# Substitutions in a nanobody designed against a DUF1801 protein

The starting design is a 124-residue nanobody (VHH), modelled against a DUF1801 domain-containing protein from a Candidatus Poseidoniales archaeon. All structures are computed, and computation rather than experiment decides whether a substitution strengthens binding, weakens it or leaves it alone.

Target sequence: MVGRSPDCATVERMVHADRRPRRVMANLKKVQSGESIDEWMDRIPQPQQASLRWLRSLLHGVEGLHETVKWAHPCYAYNGLDLFSLTWSKGHVNLQLWKGIHLENPFGVVEGTGKEARHIKVKNGQPRPEEAVITAIGSTVAMVDSGEA

Starting nanobody: QVQLVESGGSLVQPGGSLRLSCAASGRTSIIIAIGWFRQAPGKEREFVAAIRLKSGTTNYADSAKGRFTLSRDNTKNTVYLQMNSLKPDDTAVYYCAASPVRIKDLDEPFFLYWGQGTQVTVSS

Predicted complex (target, then binder):
């Protein structure tokens, strides 16, 4: 017996959760041990799932990217360098840009304060920043090819 | 960011030849590939040919193979489409388009920057 729906919250949200290695409480936003990216994707709620599938389809279309699981998320490497990953939250999903400090921000949607990492948010219910995402992906790969990143 | 200007579209007789040009300006350093697409009246836009600027690798739609040839002049940021043995079915507005991403397939959504088009008419 698992969780409760919001409409049935008066009844089911409080039901016993249970058993198994449940005391090892995994962050359900993360890829779990033994879980494929496809399995991870299938259990993500909408609309985040659709946004992540869109981002993944763009990344799969880029020549030379290698998809793996790293740091419990889909990760995309080019010439041995980890460049992108996909994460999600309640209100949005992120394209993580591990070399994002080197990118120009012509569309104003590259965010973050880390030493090198930046991200682009794809917010629930809002237009996708398609041009910005595709440009960031292309610029990142081009910088690695030129040796600038 | 990137501007593309096509030129060279004209009226030609069947069997004739025509050379289209696509000149890129602006942030041209981000351009990885340039492609040509065309749209005839009442039809969807379709892929014609594309070239990866660094490698020179070309891809052609079946309708263009053997008749159309892409070339490039990287010093002028210009790509040329030489069209030979033209047929009435080649009548269309021809668009050049640029992609900032090295793509596996010639998928139109990755072409972000588009010219305004140049008309090619092959008289019947």
């Amino acid at each position: 017996m698992v969780g409760r729906s919001p409409d049935c919250a008066t009844v089911e949200r409080m039901v016993h959760a249970d058993r198994r290695p449940r005391r090892v409480m995994a962050n359900l936003k993360k890829v779990q041990s033994g879980e494929s990216i496809d399995e991870w994707m299938d259990r993500i709620p909408q609309p985040q799932q659709a946004s992540l599938r869109w981002l993944r389809s763009l990344l799969h279309g880029v020549e030379g990217l290698h998809e793996t699981v790293k740091w419990a998320h889909p990760c995309y490497a080019y010439n041995g360098l980890d460049l992108f990953s996909l994460t999600w939250s309640k209100g949005h999903v992120n394209l993580q840009l591990w070399k994002g400090i080197h990118l120009e921000n012509p569309f104003g949607v590259v965010e973050g304060t880390g030493k090198e990492a930046r991200h682009i948010k794809v917010k629930n219910g809002q237009p996708r920043p398609e041009e910005a995402v595709i440009t960031a992906i292309g610029s990142t790969v081009a910088m690695v090819d030129s040796g600038e990143a | 960011q990137v501007q593309l200007v096509e030129s060279g579209g004209s009226l030609v007789q069947p069997g004739g030849s025509l050379r289209l040009s696509c000149a890129a300006s602006g942030r041209t350093s981000i351009i990885i590939a340039i492609g040509w697409f065309r749209q005839a009246p009442g039809k969807e836009r379709e892929f014609v040919a594309a070239i990866r600027l660094k490698s020179g690798t070309t891809n052609y739609a079946d309708s263009a193979k053997g008749r159309f040839t892409l070339s490039r002049d990287n010093t002028k940021n210009t790509v040329y489409l030489q069209m030979n043995s033209l047929k009435p079915d080649d009548t269309a507005v021809y668009y050049c388009a640029a992609s900032p991403v090295r793509i596996k397939d010639l998928d139109e959504p990755f072409f972000l920057y588009w010219g305004q088009g140049t008309q090619v008419t092959v008289s019947s």

Residues are numbered sequentially along each chain, without an antibody numbering scheme.

The nanobody sits mainly on two target helices and an adjoining loop, which it engages through CDR3. Its P100, V101, F110 and L112 cover a largely nonpolar surface formed by target L58, G61, V62, E131, I134, T135 and G138. Binder K104 hydrogen-bonds to the backbone of target H60 and G61, while binder R102 bonds to target E63 and Y78. Two more salt bridges join R27 in CDR1 to target E104 and R52 in CDR2 to target E63.

Each mutant is made from, and compared with, the best design so far, called the baseline.

## R52K

R52K leaves predicted binding about the same and is not adopted. Lysine at this CDR2 position keeps the salt bridge with target E63, so either positive side chain can serve the acidic loop residue.

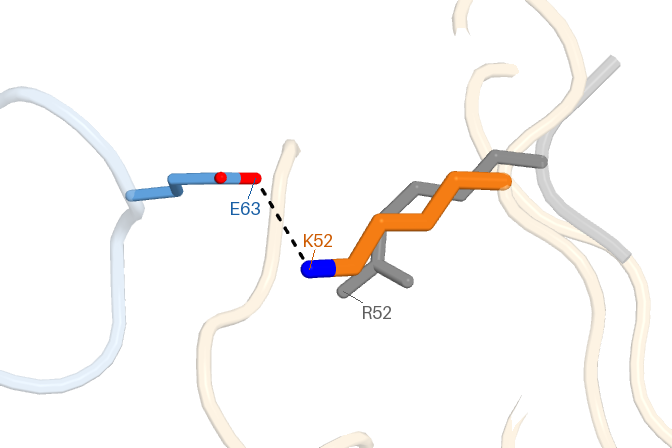
R52K near target E63, with the old side chain in gray, the new one in orange and target residues in blue. The close-ups each come from a single predicted structure, whose polar contacts are dashed; only those that persist from model to model count as bonds in the text.

## F110N

F110N is a predicted loss. The baseline's CDR3 phenylalanine rests against target L58 and G61, whereas the mutant cannot be placed reliably on the target. A small polar amide is probably a poor replacement for a ring covering this nonpolar stretch of helix.

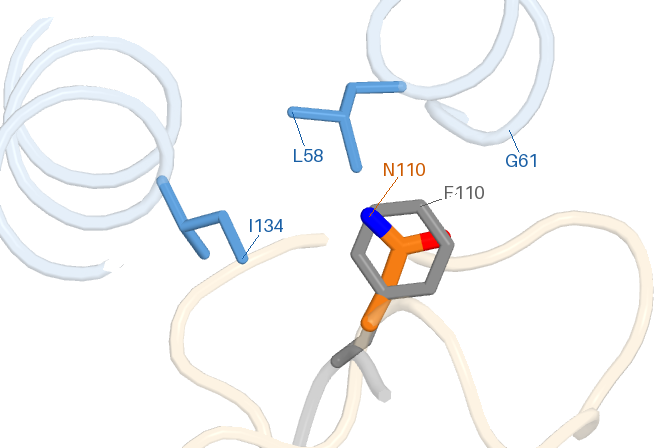
F110N with target L58, G61 and I134.

## I34V

I34V is expected neither to help nor to hurt, and the baseline stands. Neither side chain at this CDR1 position makes lasting contact with the target, consistent with the indifference to one fewer carbon.

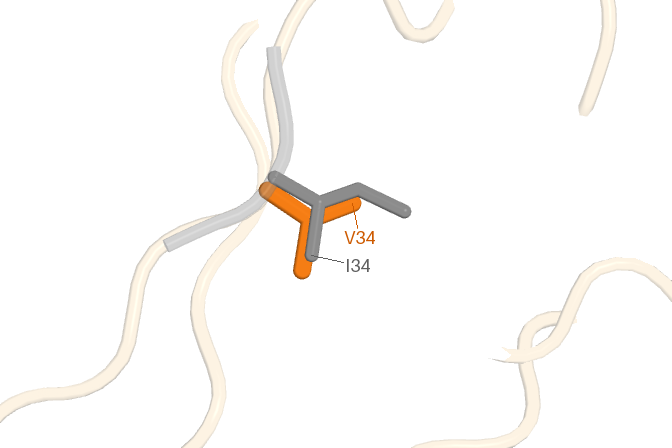
I34V, with no target residue close enough to be drawn.

## R52M/V101I/R102A/I103V

Together, R52M/V101I/R102A/I103V are expected to hurt. The mutant loses both arginines that pair with target E63, enlarges the valine lying against target V62, I134 and G138, and trims a marginal contact at binder position 103. Its binding orientation is uncertain, and no single substitution can be blamed.

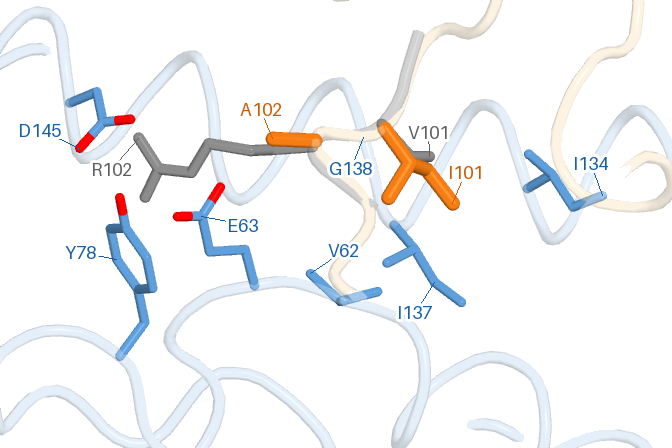
V101I and R102A with target residues including V62, E63, Y78 and I134.

## R27F/R102S/K104T/L112E

A predicted loss follows R27F/R102S/K104T/L112E, which yields no dependable model of the complex. Three positive binder side chains disappear, including the partners of target E104 and E63. Binder L112, which lies against target E131 and I134, also becomes acidic. Repulsion from target E131 is plausible but is not tested separately.

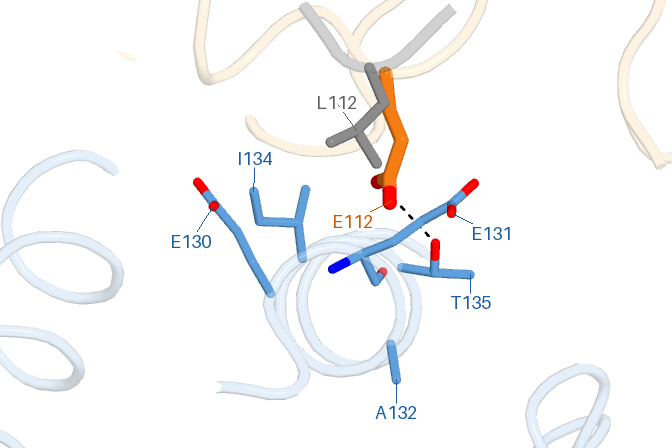
L112E with target residues including E130, E131 and I134.

## V101F

V101F is expected to hurt binding. The CDR3 valine fits among target V62, I134 and G138, but with phenylalanine the nanobody finds no well-defined position. The ring is hydrophobic too, so the likely problem is its size or shape.

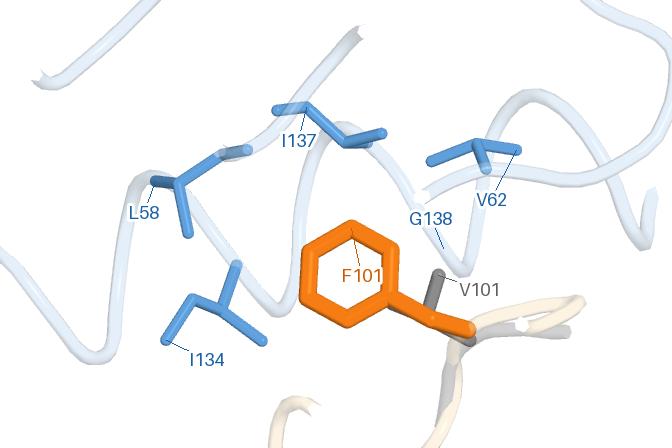
V101F with target L58, V62, I134, I137 and G138.

## V101N

V101N also gives a predicted loss, again with an uncertain placement. Asparagine is near valine in size but brings a polar group to the surface around target V62 and I134. The two single mutants suggest that this site needs a side chain both compact and nonpolar.

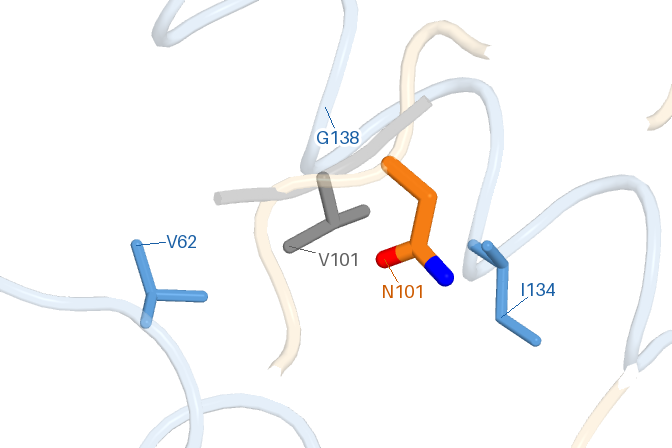
V101N with target V62, I134 and G138.

## R52E

R52E has essentially no effect on predicted binding, and arginine stays. The charge reversal removes the salt bridges to target E63 from both binder positions 52 and 102, while binder V101 gains contact with target I137. Either these ion pairs contribute little or the added nonpolar contact offsets them.

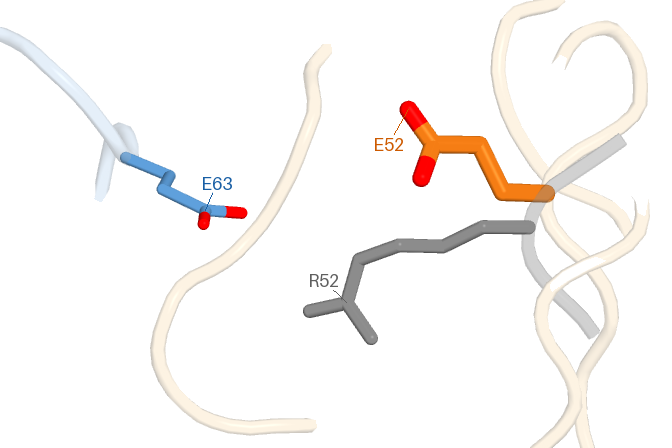
R52E with target E63.

## R27S/P100W/I103V/K104R

The mutant R27S/P100W/I103V/K104R is a predicted loss, and its orientation is unresolved. It removes the partner of target E104 and puts a bulky indole where proline meets target I134 and T135. It also alters two binder residues beside target G61 and E63. Crowding by tryptophan is one possible cause among several.

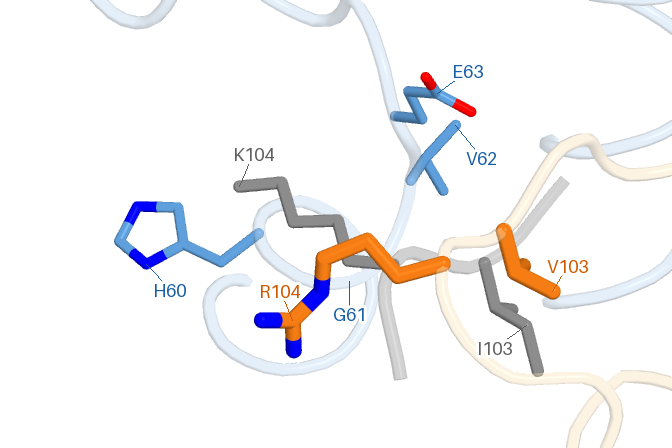
K104R and I103V with target H60, G61, V62 and E63.

## I103P

I103P brings a predicted gain and becomes the baseline. Like isoleucine, proline only grazes target G61 and E63, but binder F110 now reaches target I134 as well. Proline restricts the backbone, so it may hold CDR3 in a shape that presents neighbouring residues better.

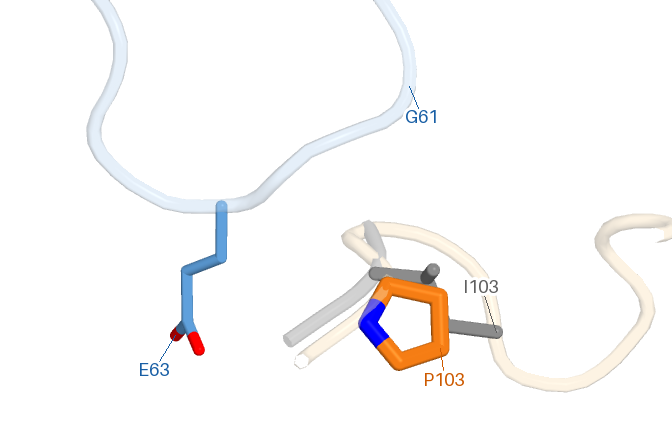
I103P with target G61 and E63.

## P109V

P109V produces a large predicted gain and is carried forward. The original CDR3 proline has no persistent target contact, whereas valine lies against target L58. This probably extends the hydrophobic contact made by adjacent binder F110, although freeing the backbone from proline may also contribute.

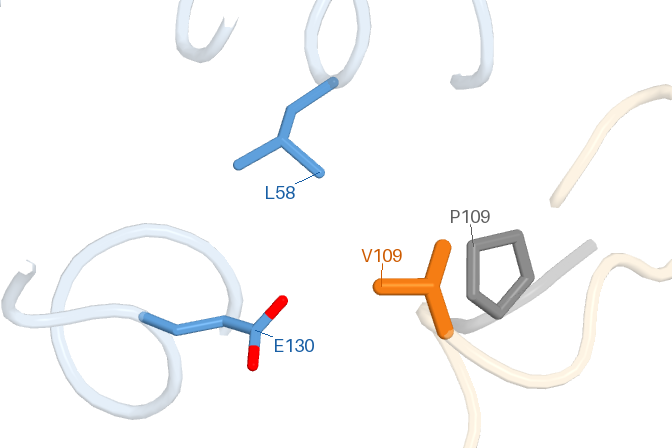
P109V with target L58 and E130.

## I32A/F110Y

I32A/F110Y is expected to help, and both substitutions enter the baseline. Tyrosine keeps the ring's contacts with target L58, G61 and I134 and adds a hydrogen bond to the backbone of L58. Alanine in CDR1 gives up a faint contact with target A142.

Elsewhere, binder K54 gains a salt bridge with target D145, and binder R102 settles against target E63. Binder R27, V101 and Y113 lose contacts with target P106, G138 and E131, respectively. The tyrosine hydroxyl is an attractive explanation, but the two substitutions are not separated.

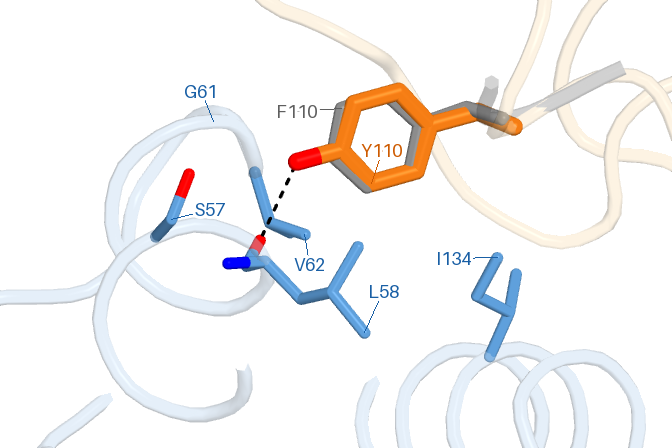
F110Y with target S57, L58, G61, V62 and I134.

## A33V/L53W/S99T/R102V

A33V/L53W/S99T/R102V gives a predicted gain, and all four are retained. Valine at binder position 102 gives up arginine's salt bridges with target E63 and D145 and its hydrogen bond to target Y78. It still lies against E63 and keeps the backbone-to-backbone bond with it. Binder T99 brushes target I134, while V33 and W53 make no steady contact.

Binder Y110 adds a hydrogen bond to the backbone of target G61 and a contact with V62, and framework Q1 meets target F107. Binder K54 loses target D145, and binder V109 loses target E130. The gain cannot be assigned to one substitution, but arginine at 102 is dispensable in this setting.

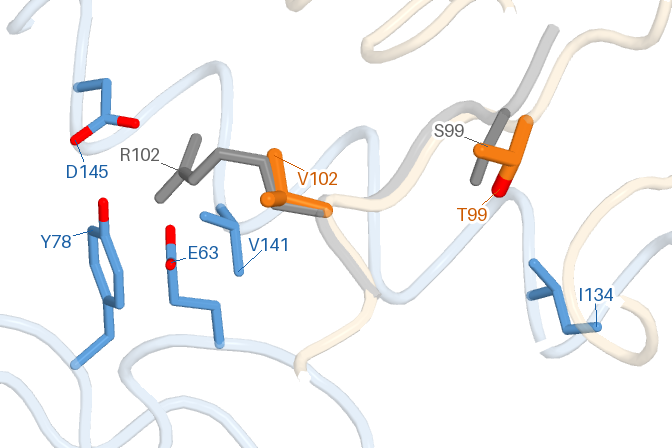
R102V and S99T with target E63, Y78, I134, V141 and D145.

## W53L

Reverting one CDR2 position with W53L makes no appreciable difference to predicted binding, so the baseline keeps tryptophan. Neither residue holds a target contact, and tryptophan is unlikely to account for the preceding gain.

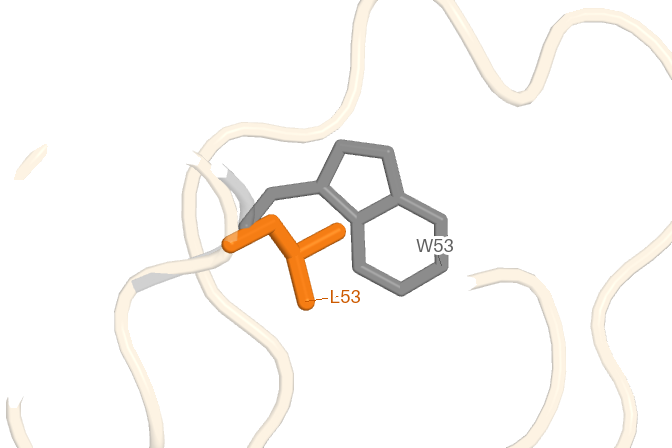
W53L, with no target residue near enough to appear.

## R52N/K54N/P100F/L112F

R52N/K54N/P100F/L112F causes a large predicted loss, leaving no trustworthy bound arrangement. CDR2 loses two positive charges, including a partner of target E63. In CDR3, aromatic rings replace the proline and leucine that both touch target I134. Since even charge reversal at binder position 52 was tolerated earlier, crowding along that helix seems the likelier cause, though it is not isolated.

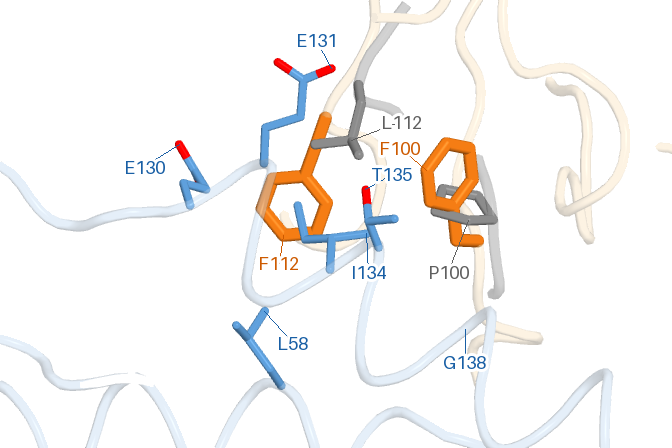
L112F and P100F with target residues including E131, I134 and T135.

## P100K/Y110V

P100K/Y110V is expected to hurt greatly, and the mutant cannot be positioned with confidence. Lysine puts a long, charged chain where proline meets target I134 and T135. Valine removes the ring that covers target L58, G61, V62 and I134, along with hydrogen bonds to the backbone of target S57, L58 and G61. Either change could be damaging.

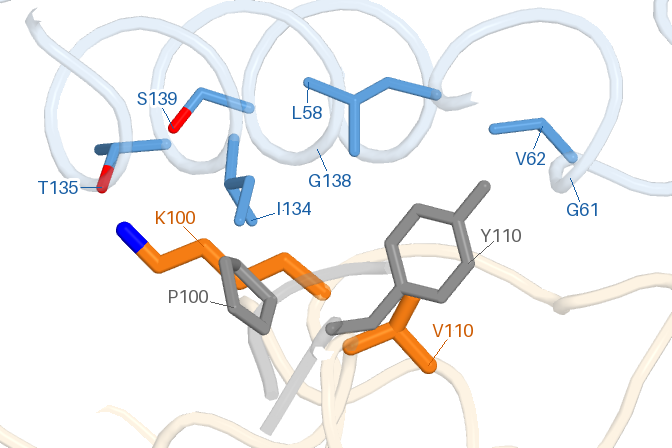
P100K and Y110V with target residues including L58, G61, I134 and T135.

## P100L

On its own, P100L is a predicted loss. Leucine touches target G138 instead of I134 and T135, and binder V101 trades target I134 for V141. Binder I30 and V109 gain contacts with target A142 and E130, but Q1 leaves target F107 and R27 loses its salt bridge with target E104. The pattern suggests a slide along the helix, away from the fit that proline supports.

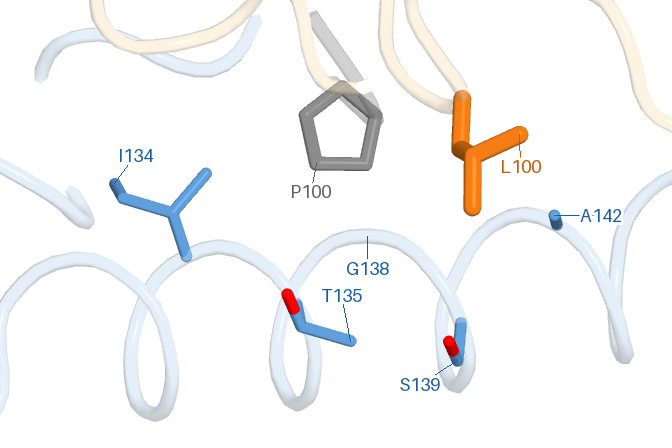
P100L with target I134, T135, G138, S139 and A142.

## T99F/P100S

T99F/P100S results in a large predicted loss. Phenylalanine lies against target I134 and G138, and serine hydrogen-bonds to the backbone of G138, giving up proline's contacts with I134 and T135. Binder L112 gains target T135, but Q1 loses target F107, and V101 exchanges target I134 and I137 for V141. The new contacts appear not to compensate for displacing binder V101.

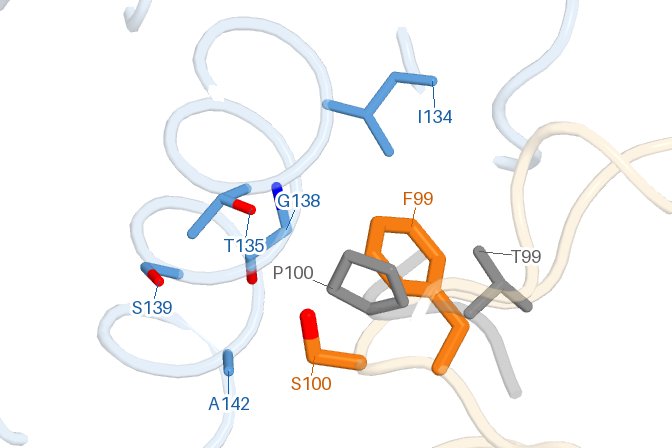
P100S and T99F with target I134, T135, G138, S139 and A142.

## The design carrying I32A/A33V/L53W/S99T/R102V/I103P/P109V/F110Y

The best design overall is the baseline established by A33V/L53W/S99T/R102V. It shows a large predicted gain over the start, and its interface is modelled with confidence.

Final nanobody: QVQLVESGGSLVQPGGSLRLSCAASGRTSIIAVIGWFRQAPGKEREFVAAIRWKSGTTNYADSAKGRFTLSRDNTKNTVYLQMNSLKPDDTAVYYCAATPVVPKDLDEVYFLYWGQGTQVTVSS

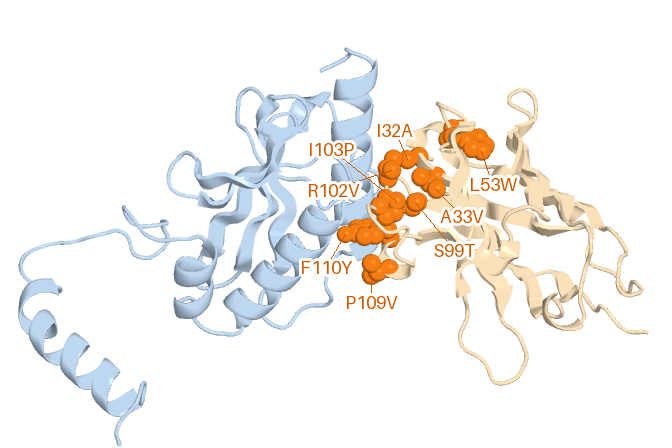
The final complex, with the target in pale blue, the binder in pale orange and side chains that differ from the start as orange spheres.

## What the target asks of a binder

The predictions favor a CDR3 that fits closely over the nonpolar surface around target L58, V62 and I134. They favor proline at binder position 100 against target I134 and T135, and a compact hydrophobic valine at 101 against target V62, I134 and I137. Position 110 suits an aromatic ring, with tyrosine also bonding to the target backbone at S57, L58 and G61. Leucine at 112 and tyrosine at 113 cover target E131, although neither is varied alone.

The clearest single improvements are valine at binder position 109, which meets target L58 when introduced, and proline at 103, which probably shapes the loop.

Along the target's H60 to E63 segment, the favored design makes backbone hydrogen bonds through binder V102 and K104. Salt bridges to target E63 appear less important, since binder position 52 accepts either charge and 102 can do without arginine. The bridge from binder R27 to target E104 remains, but its individual value is unknown.

The predictions argue against a bulky or polar residue at binder position 101, against giving up the ring at 110, and against replacing P100. Every mutant lacking that proline fares worse, although only P100L tests it alone. Added contacts are not expected to help when they come with a loss of the fit around target I134.